Researcher: The target is a DUF2844 domain-containing protein from Burkholderiales.

Target sequence: MAHPFRSPLRRLSGAIAVLACLAPLHAFATLGGDEASIEADRVAMSGTAGTPAPAAAYTVKTFTLPSTTVIREYLGASGVVFAVAWEGPAMPDLKQLLGNTHFDAVDSGARSRNREGRRGPMELRPADASGMVFDSTGHMRAFAGRAYLTPQLPAGVDTDAIR

Starting minibinder sequence: SKYSKEDVKSMLDFFNLHAFMIKAFIEHSKGEEKEKLLKYYKKFKKDFREEAEELIEEQGAEEKFEKAFEEADKEIEKAMKKN

A model of the two together, with the target as the first chain:
């Protein structure tokens, strides 16, 4: 009698976990995702939320990783995360932050073409990544970068301010 | 200990990311630009190795970094041979 109840709960918990794993975790992608995907990123990366910074056409949501690397996610009025940025002593989990599709375009997209120049020597513009612009720099304990979706930029946004 | 395993992971992640970006630029370039990018890769790797030298020694990470350098060199060579 002590374990019959636990078996149903374990099956239900397992089913819920399986459904959550099978649910469209398309929100692996915070870049191009919605506001809820920002909270999912913060949780997955063990981030501590900072104060959001509103602007005319978007809101910057900030969280700080245990490494002290700061993550900024740019939420447009449409509810789309159109840009992400990082800066700090450790590389963030870019697969989490960019999502699988955009990360694969950066990490394994050797066939992607750079379509435009560039704020620096290595501004990547993968053809298969929703008009993404990607830029990353790094030295020991001084990593920085950003990615944004050009078609999703709010009007008048200065891309130099995405940091 | 001056460094951590997180420092090793971050430096490796960055090296691999940047090397694959250079590979992508090489694959989509021709002639003189392709040669300039190869020179850029070689300088990047040299500067990176120098910057990471103390980290690699302290953390005993020689095999991890040498493997990353060899794989990147191989991919860059393949990219140089593409039209």
């Amino acid at each position: 009698m002590a374990h019959p109840f636990r078996s149903p709960l374990r099956r239900l918990s397992g089913a819920i976990a399986v459904l959550a794993c099978l649910a469209p975790l398309h929100a692996f992608a915070t870049l191009g995702g919605d506001e809820a995907s920002i909270e999912a990123d913060r949780v997955a990366m063990s981030g501590t939320a900072g104060t959001p910074a509103p602007a005319a056409a978007y809101t910057v949501k900030t969280f700080t990783l245990p490494s002290t690397t700061v993550i900024r996610e740019y939420l447009g009025a449409s509810g789309v995360v159109f840009a992400v940025a990082w800066e700090g002593p450790a590389m963030p989990d870019l697969k989490q932050l960019l999502g699988n599709t955009h990360f694969d375009a950066v990490d394994s997209g050797a066939r992607s073409r750079n379509r435009e120049g560039r704020r620096g020597p290595m501004e990547l513009r993968p053809a298969d990544a929703s008009g993404m612009v990607f830029d990353s720099t790094g030295h020991m304990r001084a990593f920085a970068g950003r990615a944004y979706l050009t078609p999703q930029l709010p009007a008048g946004v200065d891309t130099d301010a995405i940091r | 200990s001056k460094y951590s395993k997180e420092d090793v992971k971050s430096m490796l992640d960055f090296f691999n990311l940047h090397a694959f970006m250079i590979k992508a630029f090489i694959e989509h370039s021709k002639g003189e630009e392709k040669e300039k990018l190869l020179k850029y890769y070689k300088k990047f790797k040299k500067d990176f190795r120098e910057e990471a030298e103390e980290l690699i020694e302290e953390q005993g990470a020689e095999e991890k970094f040498e493997k990353a350098f060899e794989e990147a060199d191989k991919e860059i060579e393949k990219a140089m041979k593409k039209n």

Modeller: All the structures and binding effects we discuss are inferred by computation, not observed in experiments.

Researcher: If we make F14L in the binder, do we lose affinity?

Modeller: Yes, predicted affinity falls. Phe14, on helix 1, lies against target Met91, Thr137, Gly138 and Phe143. With leucine the binder adopts a different pose, where the new side chain meets target Asp93. Leucine probably cannot cover the original patch as the flat aromatic ring does. The starting design remains the parent sequence, the one we build on.

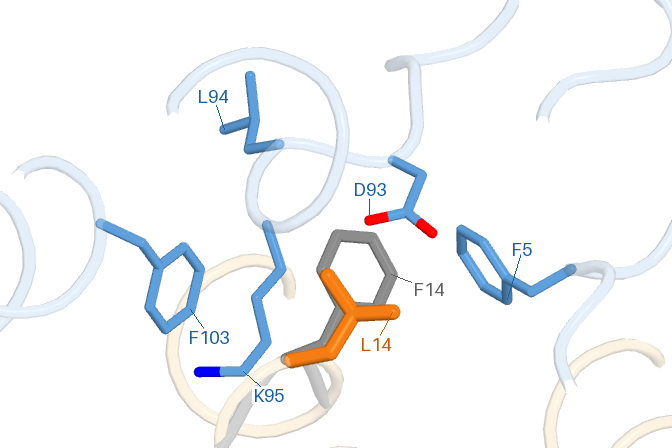
F14L near target Asp93, Leu94 and Lys95, with the old binder laid onto the new pose, the old side chain gray, the new one orange and target residues blue. Each close-up shows one of several predicted models, with close polar atoms joined by dashes; some don't hold up in repeat predictions, and the text doesn't count them.

Researcher: In which direction does H28K push binding?

Modeller: Nowhere much; predicted binding stays put. His28 hydrogen-bonds to the backbone of target Arg111 and rests against Arg111 and Arg113. Lysine bonds instead to the backbone of target Ser108 and touches Gly109. One backbone partner seems about as useful as the other, and we keep histidine.

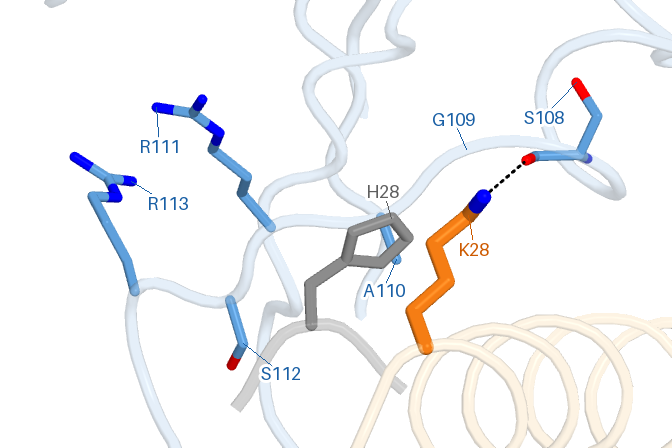
H28K beside the target stretch from Ser108 to Arg113.

Researcher: How would E6L change the binder's engagement with the target?

Modeller: It sharply weakens predicted engagement. Glu6, early in helix 1, sits against target Ala90, whereas the leucine variant has no reliable bound arrangement. That modest contact doesn't explain so large a loss. Glu6 stays.

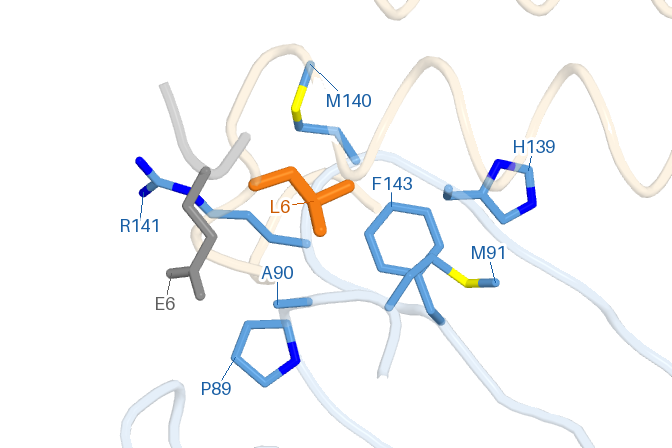
E6L laid onto the parent's pose, near target Pro89, Ala90 and Arg141.

Researcher: Can you tell me whether M21V improves or worsens binding to the target?

Modeller: Worsens it, in the prediction. Met21 reaches from helix 1 into a hydrophobic cluster of target Met122, Leu124 and Phe134. Valine keeps the first two but loses Phe134, and a new contact between binder Phe25 and target Leu124 doesn't compensate. Valine is probably too short, and its branching is also less suited to a helix. We retain methionine.

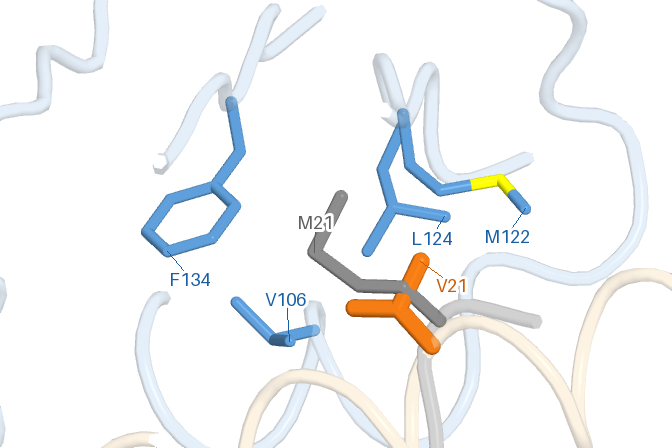
M21V among target Val106, Met122, Leu124 and Phe134.

Researcher: Do we lose affinity with E51L?

Modeller: Yes, it is expected to fall. Glu51, on helix 2, lies against target His139 and Met140, hydrogen-bonding to the histidine and to the methionine's backbone. A leucine side chain can form neither bond, which may be why the binder moves to another pose, with Leu51 against target Leu12. The parent sequence stands.

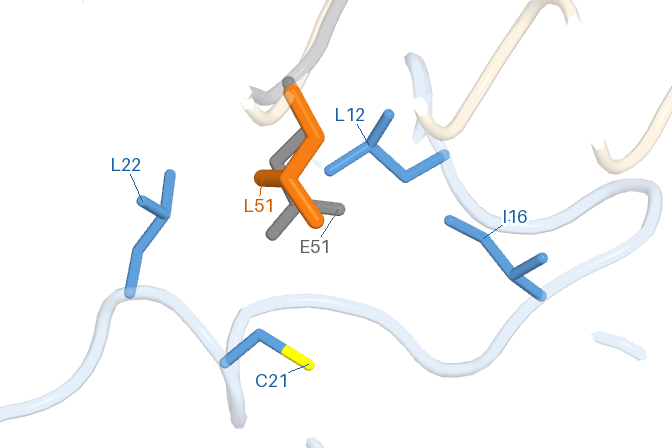
E51L near target Leu12, Ile16, Cys21 and Leu22, with the old binder laid onto the new pose.

Researcher: Which way does M21K push binding?

Modeller: Steeply downward, by prediction, so we leave it out. The variant cannot be placed on the target with confidence. Lysine has the length that valine lacks, but it would bring a charge among target Met122, Leu124 and Phe134. Together, the two substitutions suggest that this position needs both reach and a nonpolar tip.

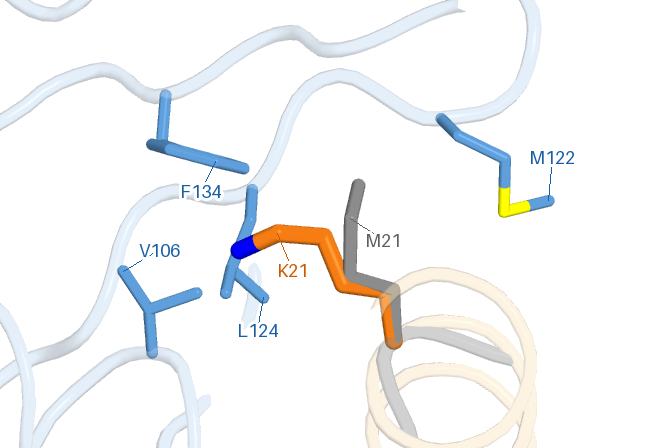
M21K laid onto the parent's pose, among target Met122, Leu124 and Phe134.

Researcher: How would Y40K change engagement?

Modeller: It strengthens modelled engagement, and this variant becomes the parent sequence. Tyr40, on helix 2, leans on target Met122, while lysine only grazes target Glu116, too little to credit a salt bridge. Elsewhere, binder His18 now touches and hydrogen-bonds to target Ser136. Removing the ring may let helix 1 settle better against that strand, which would make the benefit indirect.

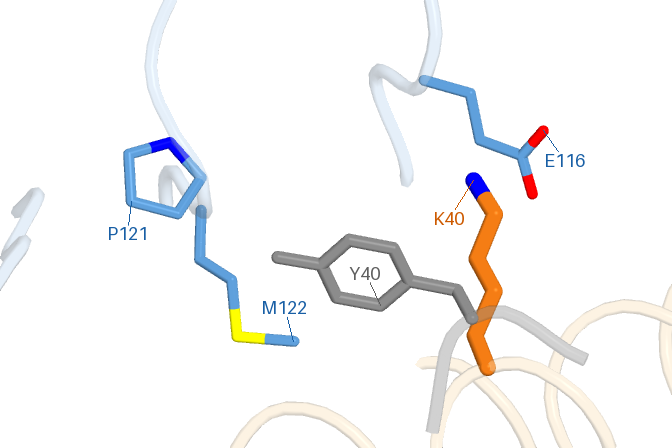
Y40K with target Glu116, Pro121 and Met122.

Researcher: Does adding K2I improve or worsen binding?

Modeller: Neither; it looks neutral in the prediction. Lys2, in the binder's opening loop, hydrogen-bonds to target Arg141 through its own backbone, and isoleucine does the same. That bond needs no particular side chain, which probably explains the tolerance. Lys2 stays.

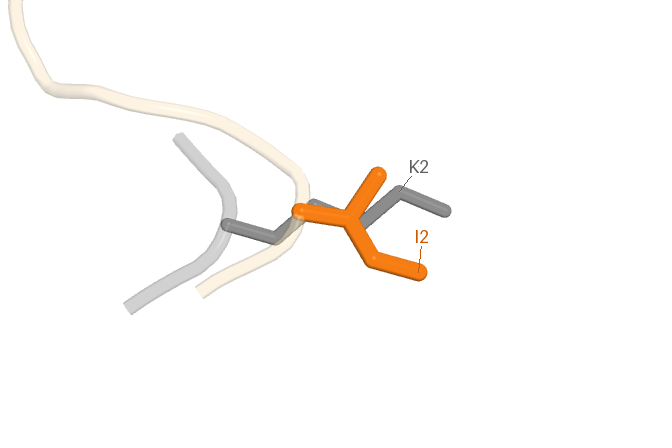
K2I, with no target residue close enough to be drawn.

Researcher: If we make F14W, does affinity drop?

Modeller: Yes, computed affinity drops a long way, and no dependable pose emerges. Tryptophan is aromatic too, but its double ring may not fit where phenylalanine meets target Met91, Thr137, Gly138 and Phe143. Alongside F14L, this suggests a site selective for size and shape. We keep Phe14.

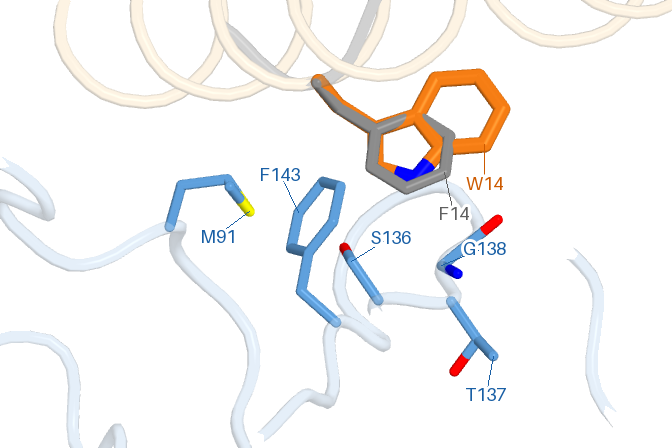
F14W laid onto the parent's pose, by target Met91, Thr137, Gly138 and Phe143.

Researcher: In which direction does L37S move binding?

Modeller: Downward, as modelled, so leucine stays. Leu37, on helix 2, only brushes target Asn114, and serine makes no lasting target contact. The interface offers little explanation. A small polar residue might instead weaken the helix or the binder's internal packing.

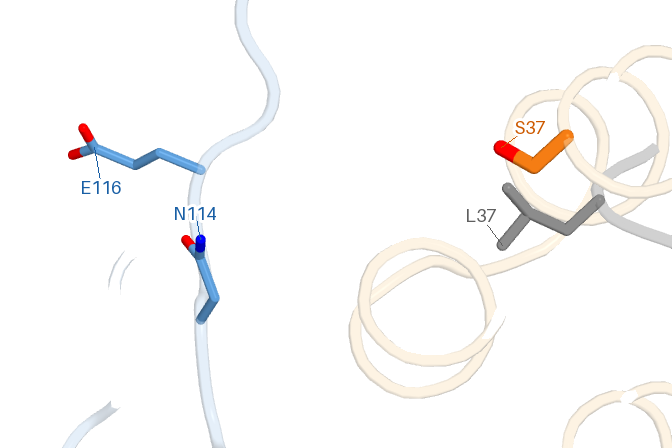
L37S near target Asn114 and Glu116.

Researcher: How would E51L affect engagement now that the binder carries Y40K?

Modeller: It greatly weakens predicted engagement and is again set aside. Glu51 still hydrogen-bonds to target His139 and the Met140 backbone in the parent sequence, and this time leucine leaves no convincing pose at all. A loss in both backgrounds suggests that those polar bonds help position helix 2.

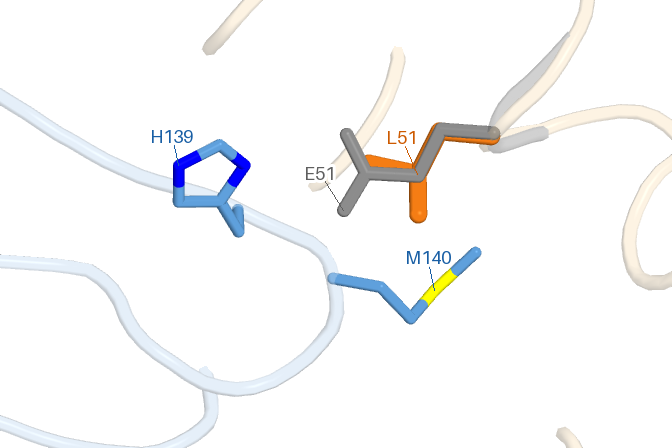
E51L laid onto the parent's pose, beside target His139 and Met140.

Researcher: Can you tell me whether L17A helps or hurts binding?

Modeller: It is predicted to hurt badly. Leu17, in the middle of helix 1, presses against target Phe134, and with alanine the binder's placement becomes uncertain. A methyl group probably leaves a gap in the hydrophobic face between binder Phe14 and Met21. Leu17 is retained.

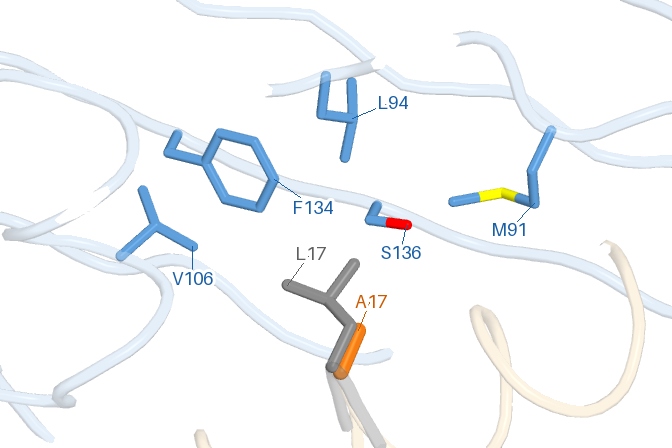
L17A laid onto the parent's pose, near target Leu94, Val106 and Phe134.

Researcher: Would F14N cost us affinity?

Modeller: Yes, the expected loss is large, with no trustworthy bound structure. Asparagine puts a small polar amide where the ring covers target Met91 and Phe143, presumably giving up much of that nonpolar contact. Phenylalanine stays, having fared better than aliphatic, larger aromatic and polar replacements.

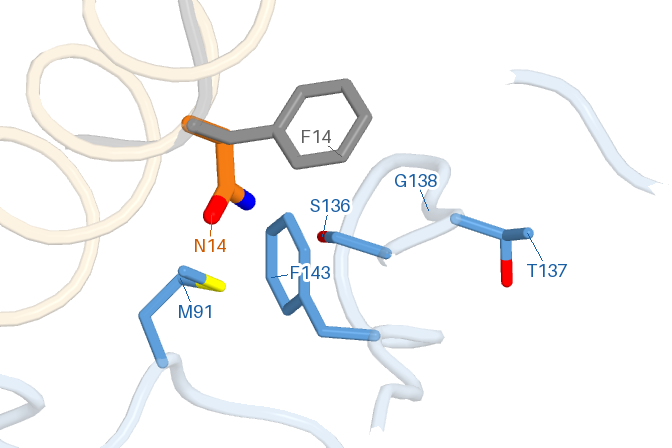
F14N laid onto the parent's pose, by target Met91, Thr137, Gly138 and Phe143.

Researcher: Where does F20A push binding?

Modeller: Upward, in the prediction, so it joins Y40K in the parent sequence. Phe20, on helix 1, hardly meets target Asp107 despite its size. Alanine sits against that residue, and binder Leu17 gains contact with target Val106. The smaller side chain plausibly lets the binder's helix fit more closely against the target's.

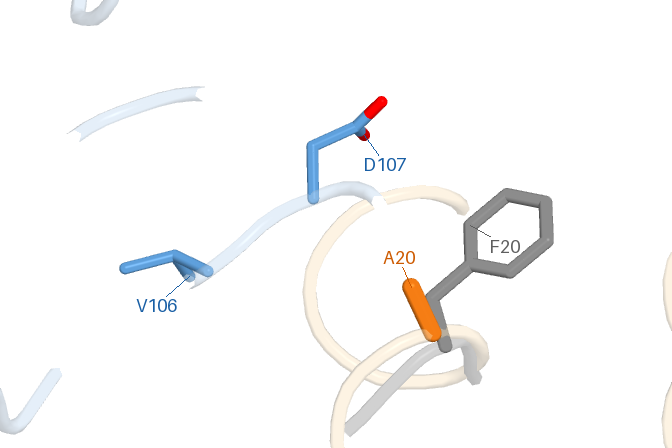
F20A next to target Val106 and Asp107.

Researcher: What would F25L do to engagement?

Modeller: It leaves computed engagement about unchanged. Phe25 rests on target Leu124, while leucine touches Ser112 and Met122 as well. Binder His28 and Lys40 pick up target Ala110 and Met122, respectively, but binder Leu17 loses target Val106. The contacts are redistributed without a clear benefit, so we keep Phe25.

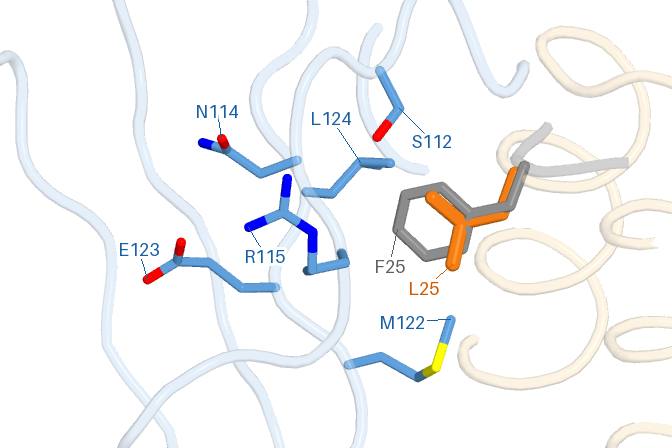
F25L among target Ser112, Met122 and Leu124.

Researcher: Does D7S improve or worsen binding?

Modeller: Worsens it greatly, according to the prediction. Asp7, early in helix 1, forms a salt bridge with target Arg141, whereas uncharged serine holds no stable contact. Farther along, binder Asp13 loses target Met91, and binder Leu17 and Met21 both lose target Val106. The charge pair appears to help seat the whole helix, and Asp7 stays.

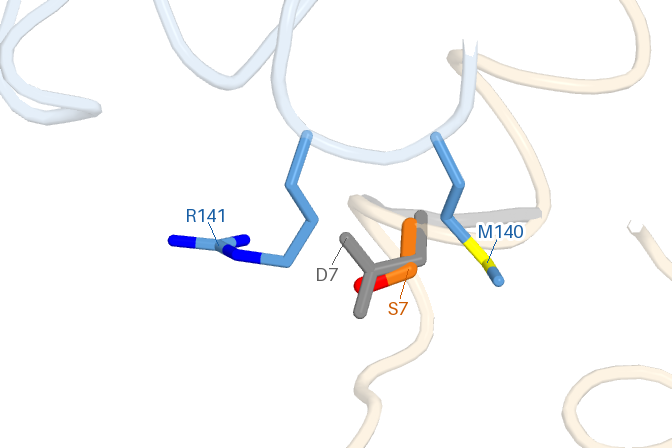
D7S beside target Met140 and Arg141.

Researcher: If we make Q59M, do we lose affinity?

Modeller: No, predicted affinity is roughly kept. Neither side chain makes sustained target contact from this helix 2 position. Binder Lys40 gains target Met122, while binder Leu17 and Glu51 lose their packing against target Val106 and Met140, respectively, and binder His18 loses its bond to the target Ser136 backbone. These shifts have little net effect, and the substitution isn't carried forward.

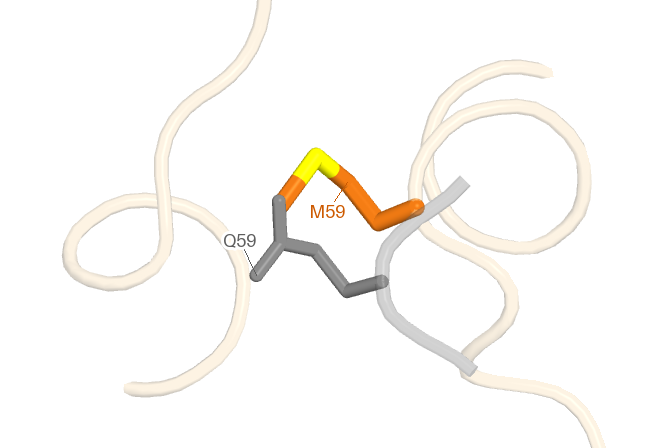
Q59M, with no target residue near enough to be shown.

Researcher: In which direction does S4T push binding?

Modeller: Neither way; modelled binding holds about level. Ser4, in the opening loop, has no persistent target contact, and threonine just skims target Arg141. Binder Phe25 gains target Asn114, while binder His18 loses its bond to the target Ser136 backbone. This conservative change at the edge seems to matter little, so serine stays.

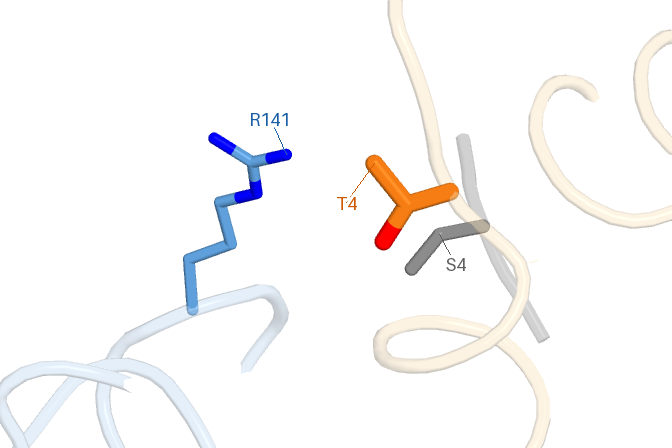
S4T near target Arg141.

Researcher: Which design comes out best overall?

Modeller: The Y40K/F20A variant. It is predicted to bind far better than the starting design, and its interface is modelled with confidence.

Final sequence: SKYSKEDVKSMLDFFNLHAAMIKAFIEHSKGEEKEKLLKKYKKFKKDFREEAEELIEEQGAEEKFEKAFEEADKEIEKAMKKN

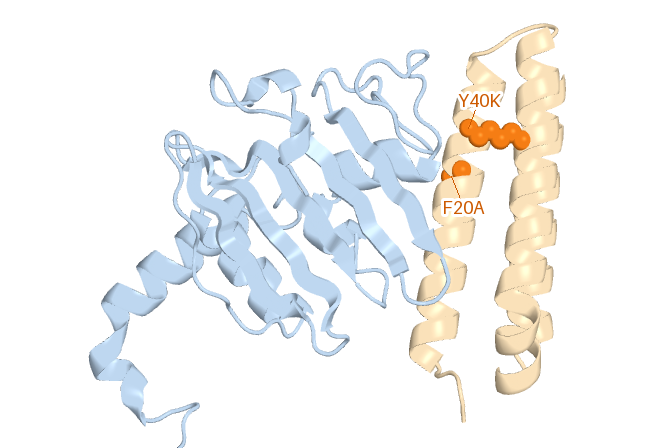
The whole final complex, with the target pale blue, the binder pale orange and the Y40K/F20A side chains as orange spheres.

Researcher: What does this target want from a binder?

Modeller: The predictions favor a hydrophobic face on helix 1, held in place by polar anchors. That face calls for phenylalanine at binder position 14 against target Met91 and Phe143, a substantial nonpolar side chain like leucine at 17 against target Val106 and Phe134, and a long, uncharged one like methionine at 21 reaching target Met122 and Phe134. The anchors are binder Asp7, paired with target Arg141, and binder Glu51, bonded to target His139 and the Met140 backbone.

Beside that face, they favor alanine at 20 and lysine at 40 over the original aromatic rings, apparently because other binder residues then sit better. Positions 2, 4, 25, 28 and 59 tolerate the substitutions tried, without gain. The predictions argue against resizing Phe14, shortening Leu17 or Met21, putting polar or charged groups at 14 or 21, and removing either acidic anchor. They also favor keeping binder Glu6 and Leu37, which matter more than their sparse target contacts would suggest.